Client: The target is a DNA-binding protein from Neisseria, possibly a single domain of it: MRRQAIDFKPLPYPQTPETAAAWFRKHGVCKAHWARYFGFERTVVEHLLRGKLKGNYGQSHEAAVKLGLKESV

The starting nanobody, numbered sequentially like the target, is: QVQLQESGGGLVQAGGSLRLSCAVSGISVSIANTYWYRQAPGKQRELVAIIDDDGDPHYADSAKGRFTISRDNTKNTVYLQMDNLKPEDTAVYYCNADRRRGSYWGQGTQVTVSS

Folding the sequences together gives this model.
């Protein structure tokens, strides 16, 4: 069973790392579960939200788009 | 095409050190994120460390303070320095390169830590 009890949503573009991190607190959404739902490593999501990872390639770019940090193209 | 070749695994006593290498061909490590994962028998594969396209390291909690990821752009090789090894670190270690299109994996190298 891979389905989550809650359907998680991408964040709307545009976001900064700070506003995206606040979104999780405001909506009571667990970052780890959000990451798992979309198929991302927790470390990738957390480091994007801390502004430590740029999100230029592969999984990090896909996660940055879902976090609203980068526009989908 | 794109190939990743891990090396440097082996048998080591607890408290010892190993340096793993991931030699990359077909793409530059400077236009990819490179990951080290590990998988112990009967366990799910877990992320250990990331080195991003700028060369900045990022660590999973299990690796912090003992492992160091680095790369050498002239050799197109990514390294994982593992210090103060424990039996719990016994696993097959895999490197993975993520670029804008495509994700590429090596075959893995066995690390065995005995007491």
């Amino acid at each position: 069973m891979r389905r989550q009890a809650i359907d998680f949503k991408p964040l709307p573009y545009p976001q900064t790392p700070e506003t995206a991190a606040a979104w999780f607190r405001k909506h009571g959404v667990c970052k780890a579960h959000w990451a798992r739902y979309f198929g991302f490593e927790r470390t990738v999501v957390e480091h994007l939200l801390r502004g430590k990872l740029k999100g230029n390639y592969g999984q990090s770019h896909e996660a940055a788009v879902k976090l609203g940090l980068k526009e989908s193209v | 095409q794109v190939q990743l070749q891990e090396s440097g695994g082996g048998l080591v006593q607890a408290g010892g050190s190993l340096r793993l290498s991931c030699a990359v061909s077909g793409i530059s490590v400077s236009i990819a994120n490179t990951y080290w994962y590990r998988q112990a028998p009967g366990k799910q594969r877990e992320l250990v460390a990331i080195i991003d396209d700028d060369g900045d390291p990022h660590y999973a909690d299990s690796a912090k303070g003992r492992f160091t990821i680095s790369r050498d752009n002239t050799k197109n090789t990514v390294y994982l320095q593992m210090d103060n090894l424990k039996p719990e670190d016994t696993a097959v270690y895999y490197c993975n390169a993520d670029r804008r299109r495509g994700s590429y994996w090596g075959q893995g190298t066995q690390v065995t830590v005995s007491s």

Consultant: Every structure and binding outcome here comes from a prediction model rather than from measurement.

Client: What does N33K in the binder's CDR1 do?

Consultant: Computed binding goes down sharply. N33 hydrogen-bonds to the target's S60, whereas with lysine the model finds no reliable pose. Losing that bond may be costly in this setting, and the starting sequence remains the working design.

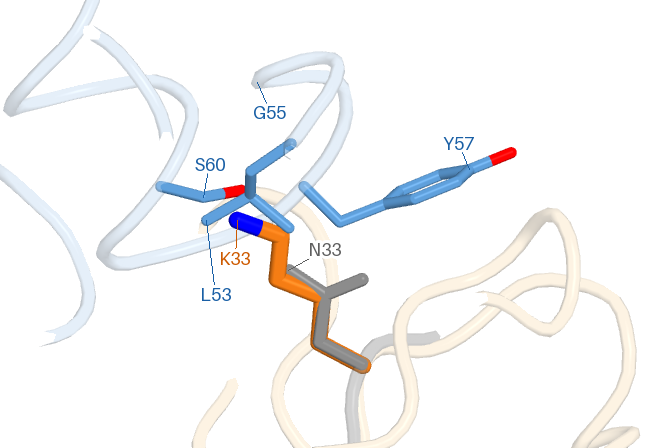
N33K is overlaid on the earlier pose near target L53, G55, Y57 and S60, with the old side chain gray, the new one orange and target residues blue. These views use one predicted model apiece and draw its polar contacts as dashes; some don't hold up in repeat predictions, and the text doesn't count them.

Client: And R100K, in CDR3?

Consultant: Predicted affinity is about the same. Arginine skims the target's N56, Y57, G58 and H61, while lysine rests against Y57. Both are long and positive, which may make them interchangeable. The substitution is not kept.

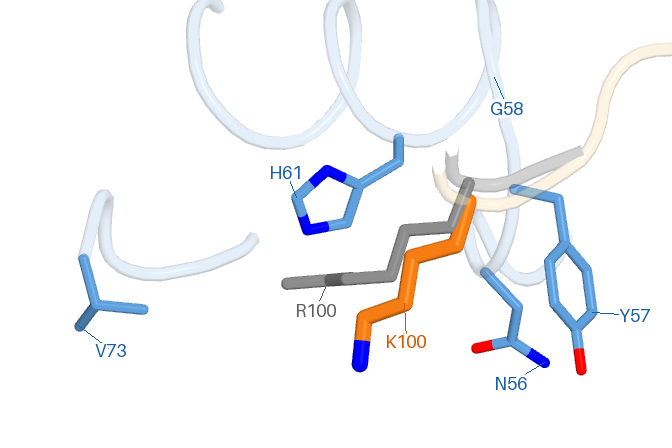
R100K is shown with target N56, Y57, G58 and H61.

Client: What about I31M, in CDR1?

Consultant: Computed binding hardly moves. Isoleucine packs against the target's Y57 and methionine only grazes it, so close packing here seems dispensable. The working design keeps I31.

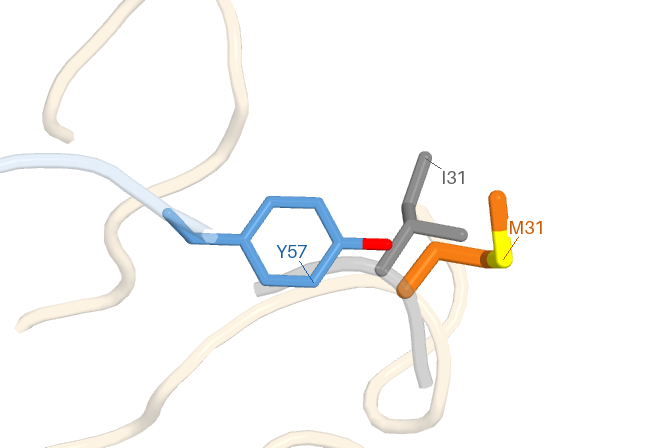
I31M is shown beside target Y57.

Client: How does D98S in CDR3 fare?

Consultant: It is expected to reduce affinity. D98 lies against the target's G58 and hydrogen-bonds to the backbone of Q59, but serine yields no dependable pose. A carboxylate accepts backbone hydrogen bonds well, and the shorter serine may not reach. D98 stays.

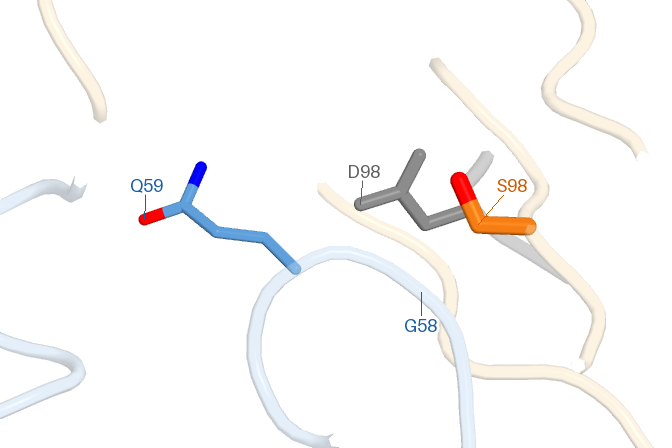
D98S is shown with target G58 and Q59.

Client: Suppose D52Y and D54S in CDR2 come together with R99Y in CDR3?

Consultant: That design is far less likely to bind, by the model. In the working design, D52 packs against target L53, D54 forms a salt bridge with target K54, and R99 bonds backbone to backbone with target G58. The variant has no convincing pose and is dropped. Removing negative charge near K54 could hurt, but the three effects cannot be separated.

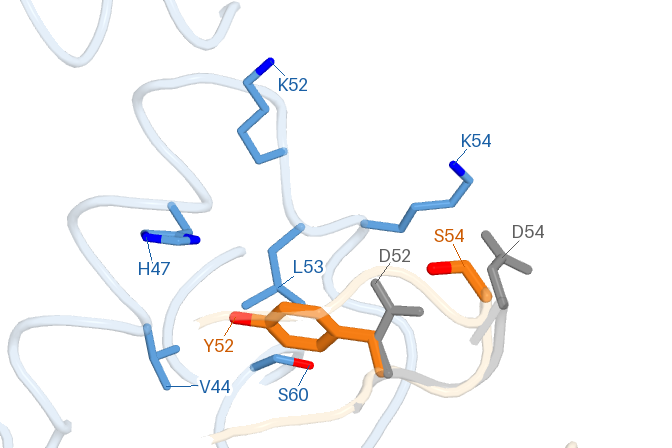
D52Y and D54S are overlaid on the earlier pose near target H47, K52, L53 and K54.

Client: What happens with R99S alone?

Consultant: It is predicted to bind better. The backbone hydrogen bond to the target's G58 disappears and serine just brushes Y57, so the contacts do not explain the gain. Perhaps a small, neutral residue lets CDR3 settle more comfortably. R99S enters the working design.

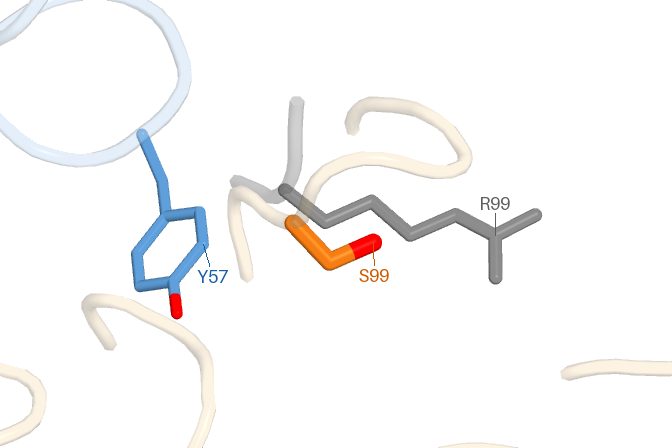
R99S is shown beside target Y57.

Client: With that in place, what does I31R do?

Consultant: Computed binding goes up. By now isoleucine makes only glancing contact with the target's Y57, and arginine does the same, leaving no evident cause. A charged side chain might simply suit this lightly engaged position. The working design now carries I31R and R99S.

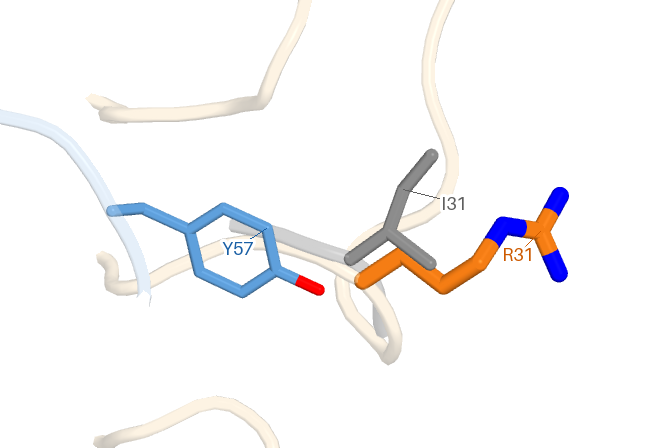
I31R is shown beside target Y57.

Client: How about Y35L, in CDR1?

Consultant: It is expected to reduce affinity greatly. Tyrosine lightly touches the target's V44, Q59 and S60, while leucine makes no lasting contact. Elsewhere, binder N33 comes to rest on target Y57, and binder D52 loses its packing against target L53. The tyrosine may therefore help position its neighbours, and it stays.

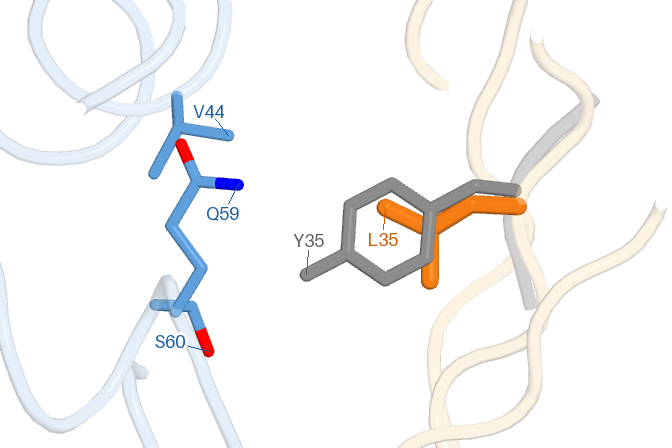
Y35L is shown with target V44, Q59 and S60.

Client: What does the model make of N33S?

Consultant: It is predicted to bind much worse. Asparagine's hydrogen bond to the target's S60 gives way to faint contact with Y57 and S60. Serine is polar too, but probably too short to bridge the gap. The working design keeps N33.

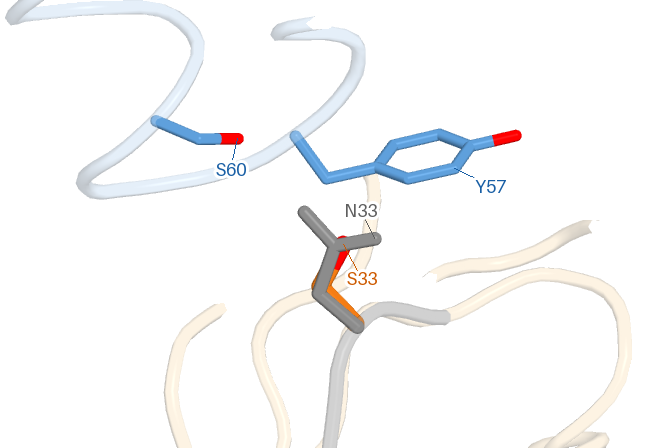
N33S is shown with target Y57 and S60.

Client: And Y59V, in the binder's CDR2?

Consultant: Computed binding goes down steeply. Tyrosine and valine both barely reach the target's T43 and H47, so the contacts offer no explanation. The ring may support the nanobody's own fold, and Y59 is retained.

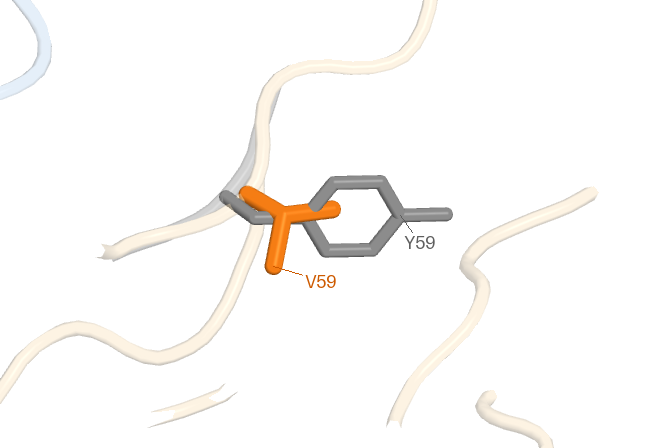
Y59V is shown with no target residue close enough to be drawn.

Client: What if N33D and Y35F are combined with I50A in CDR2?

Consultant: By the model, binding becomes far less likely. Beforehand, N33 hydrogen-bonds to target S60, Y35 grazes target V44, Q59 and S60, and I50 grazes target T43 and V44. Afterwards, no reliable pose emerges. The added charge, missing hydroxyl or reduced bulk could each contribute, and none is adopted.

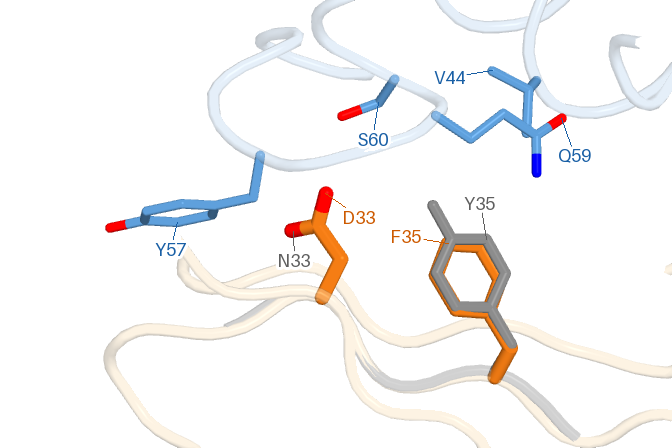
N33D and Y35F are overlaid on the earlier pose near target V44, Y57, Q59 and S60.

Client: How does D53L in CDR2 do alongside D98L and R100W?

Consultant: The combination is expected to reduce affinity severely. All three original residues pack against the target's Y57, while D53 also hydrogen-bonds to target N56, and D98 to the backbone of target Q59. The variant cannot be placed with confidence and is set aside. Leucine side chains cannot make those bonds, though no single substitution can be blamed.

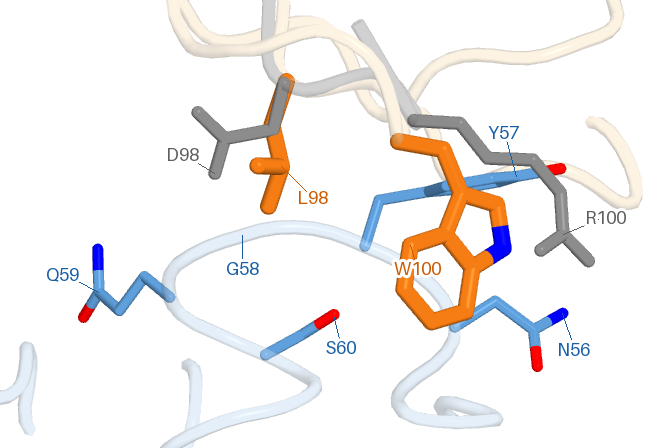
D98L and R100W are overlaid on the earlier pose near target N56, Y57, G58 and Q59.

Client: What about D53I by itself?

Consultant: Predicted binding is much worse. Isoleucine still packs against the target's Y57 but loses aspartate's hydrogen bond to N56. This target loop apparently needs more than a hydrophobic surface from the position, so D53 stays.

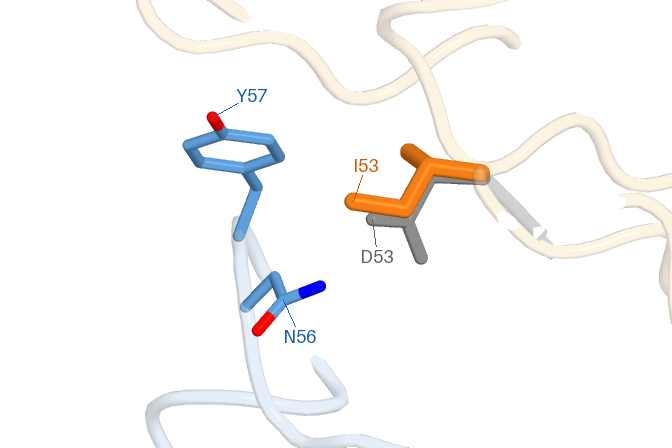
D53I is shown with target N56 and Y57.

Client: Suppose N33K and R100K are combined with H58F in CDR2?

Consultant: That is expected to enhance affinity, and all three join the working design. In place of asparagine's bond to target S60, K33 hydrogen-bonds to target N56 and the backbone of K54, and packs against Y57 and S60. F58 gives up histidine's hydrogen bond to target H47 but keeps the packing against H47, K52 and L53. K100 rests on target Y57, as arginine does.

Elsewhere, binder R31 gains a backbone hydrogen bond to target Y57, Y35 packs against target Q59, and I50 against target L53. Binder D53 loses its bond to target N56, and D98 its packing on target Y57.

Alone in the starting sequence, N33K sharply lowers computed binding and R100K is neutral. That does not establish H58F as the cause, because I31R and R99S are now present too. The effect of lysine at binder position 33 seems to depend on its surroundings.

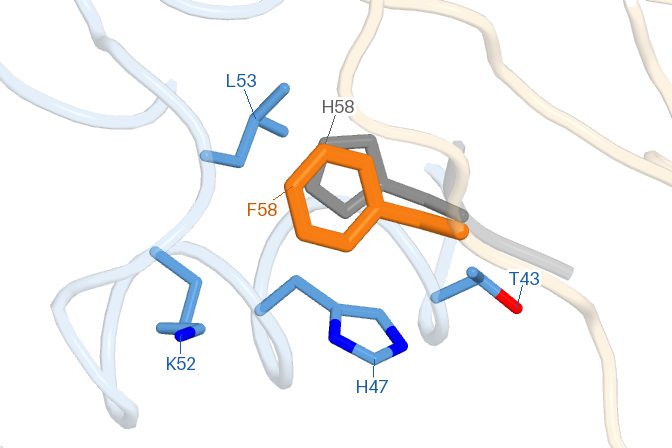
H58F is shown with target T43, H47, K52 and L53.

Client: From there, what does D53R do?

Consultant: Computed binding goes down heavily. D53 now forms a salt bridge with the target's K54, and both hydrogen-bonds to and packs against Y57. Arginine gives no trustworthy pose, plausibly because it puts a positive charge beside that lysine. Together with D53I, this suggests the carboxylate matters, and it stays.

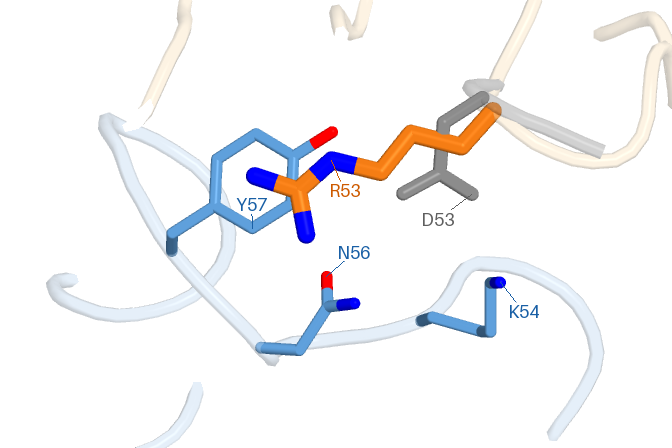
D53R is overlaid on the earlier pose near target K54, N56 and Y57.

Client: And K100G?

Consultant: The model finds it much less likely to bind. Lysine lies against the target's Y57, and with glycine no settled pose appears. Glycine has no side chain to cover the ring and may also loosen CDR3. The working design keeps K100.

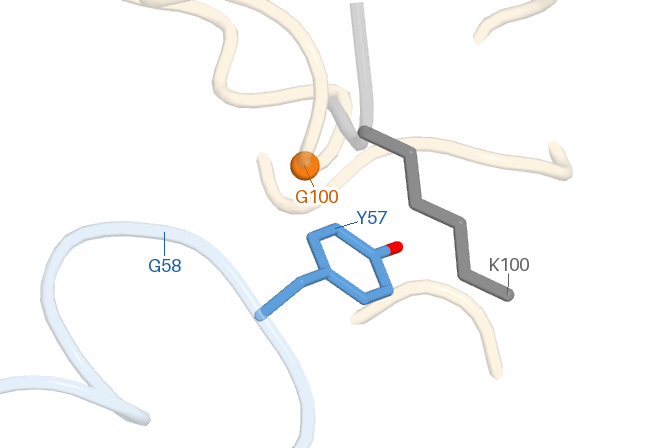
K100G is overlaid on the earlier pose near target Y57 and G58.

Client: What does S99E do?

Consultant: It is predicted to bind far worse and is not kept. Serine only skims the target's Y57, so lost contact hardly explains why glutamate has no reliable pose. Since serine also outperforms arginine, long charged side chains may suit this part of CDR3 poorly.

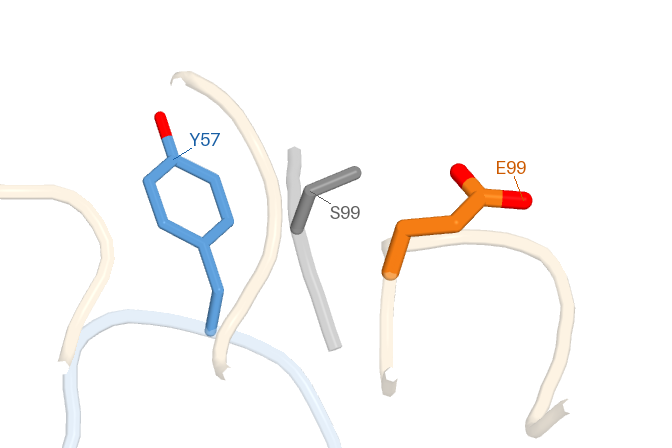
S99E is shown beside target Y57.

Client: Which design is best overall?

Consultant: The one carrying I31R, N33K, H58F, R99S and R100K. It is predicted to bind far better than the start, with a confidently modelled interface. Its sequence is: QVQLQESGGGLVQAGGSLRLSCAVSGISVSRAKTYWYRQAPGKQRELVAIIDDDGDPFYADSAKGRFTISRDNTKNTVYLQMDNLKPEDTAVYYCNADSKRGSYWGQGTQVTVSS

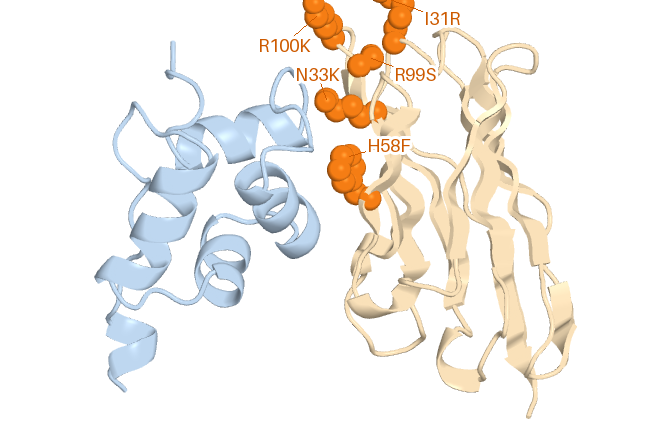
The final complex is shown with the target pale blue, the binder pale orange and the side chains that differ from the start as orange spheres.

Client: So what does this target want from a binder?

Consultant: The predictions favor a binder that wraps the target loop from K52 to G58. Target Y57 is central, contacted by binder R31, K33, D53 and K100. Target K54 pairs with the acidic side chains of binder D53 and D54, while binder I50, D52 and F58 pack against target L53. Binder D98 accepts a hydrogen bond from the backbone of target Q59, and framework residues Y37 and L47 cover target E41.

On the binder, the model favors aspartate at 53 and 98, tyrosine at 35 and 59, a small neutral residue at 99, arginine at 31, and lysine or arginine at 100. Position 33 appears to need a polar side chain long enough to reach the target, with lysine favored only in the final combination that includes F58.

The predictions argue against isoleucine or arginine at 53, serine at 33 or 98, glutamate at 99, glycine at 100, and small aliphatic replacements for those two tyrosines. Like charges also remain close, binder D61 to target E46 and binder K64 to target R50, but whether relieving them helps is untested.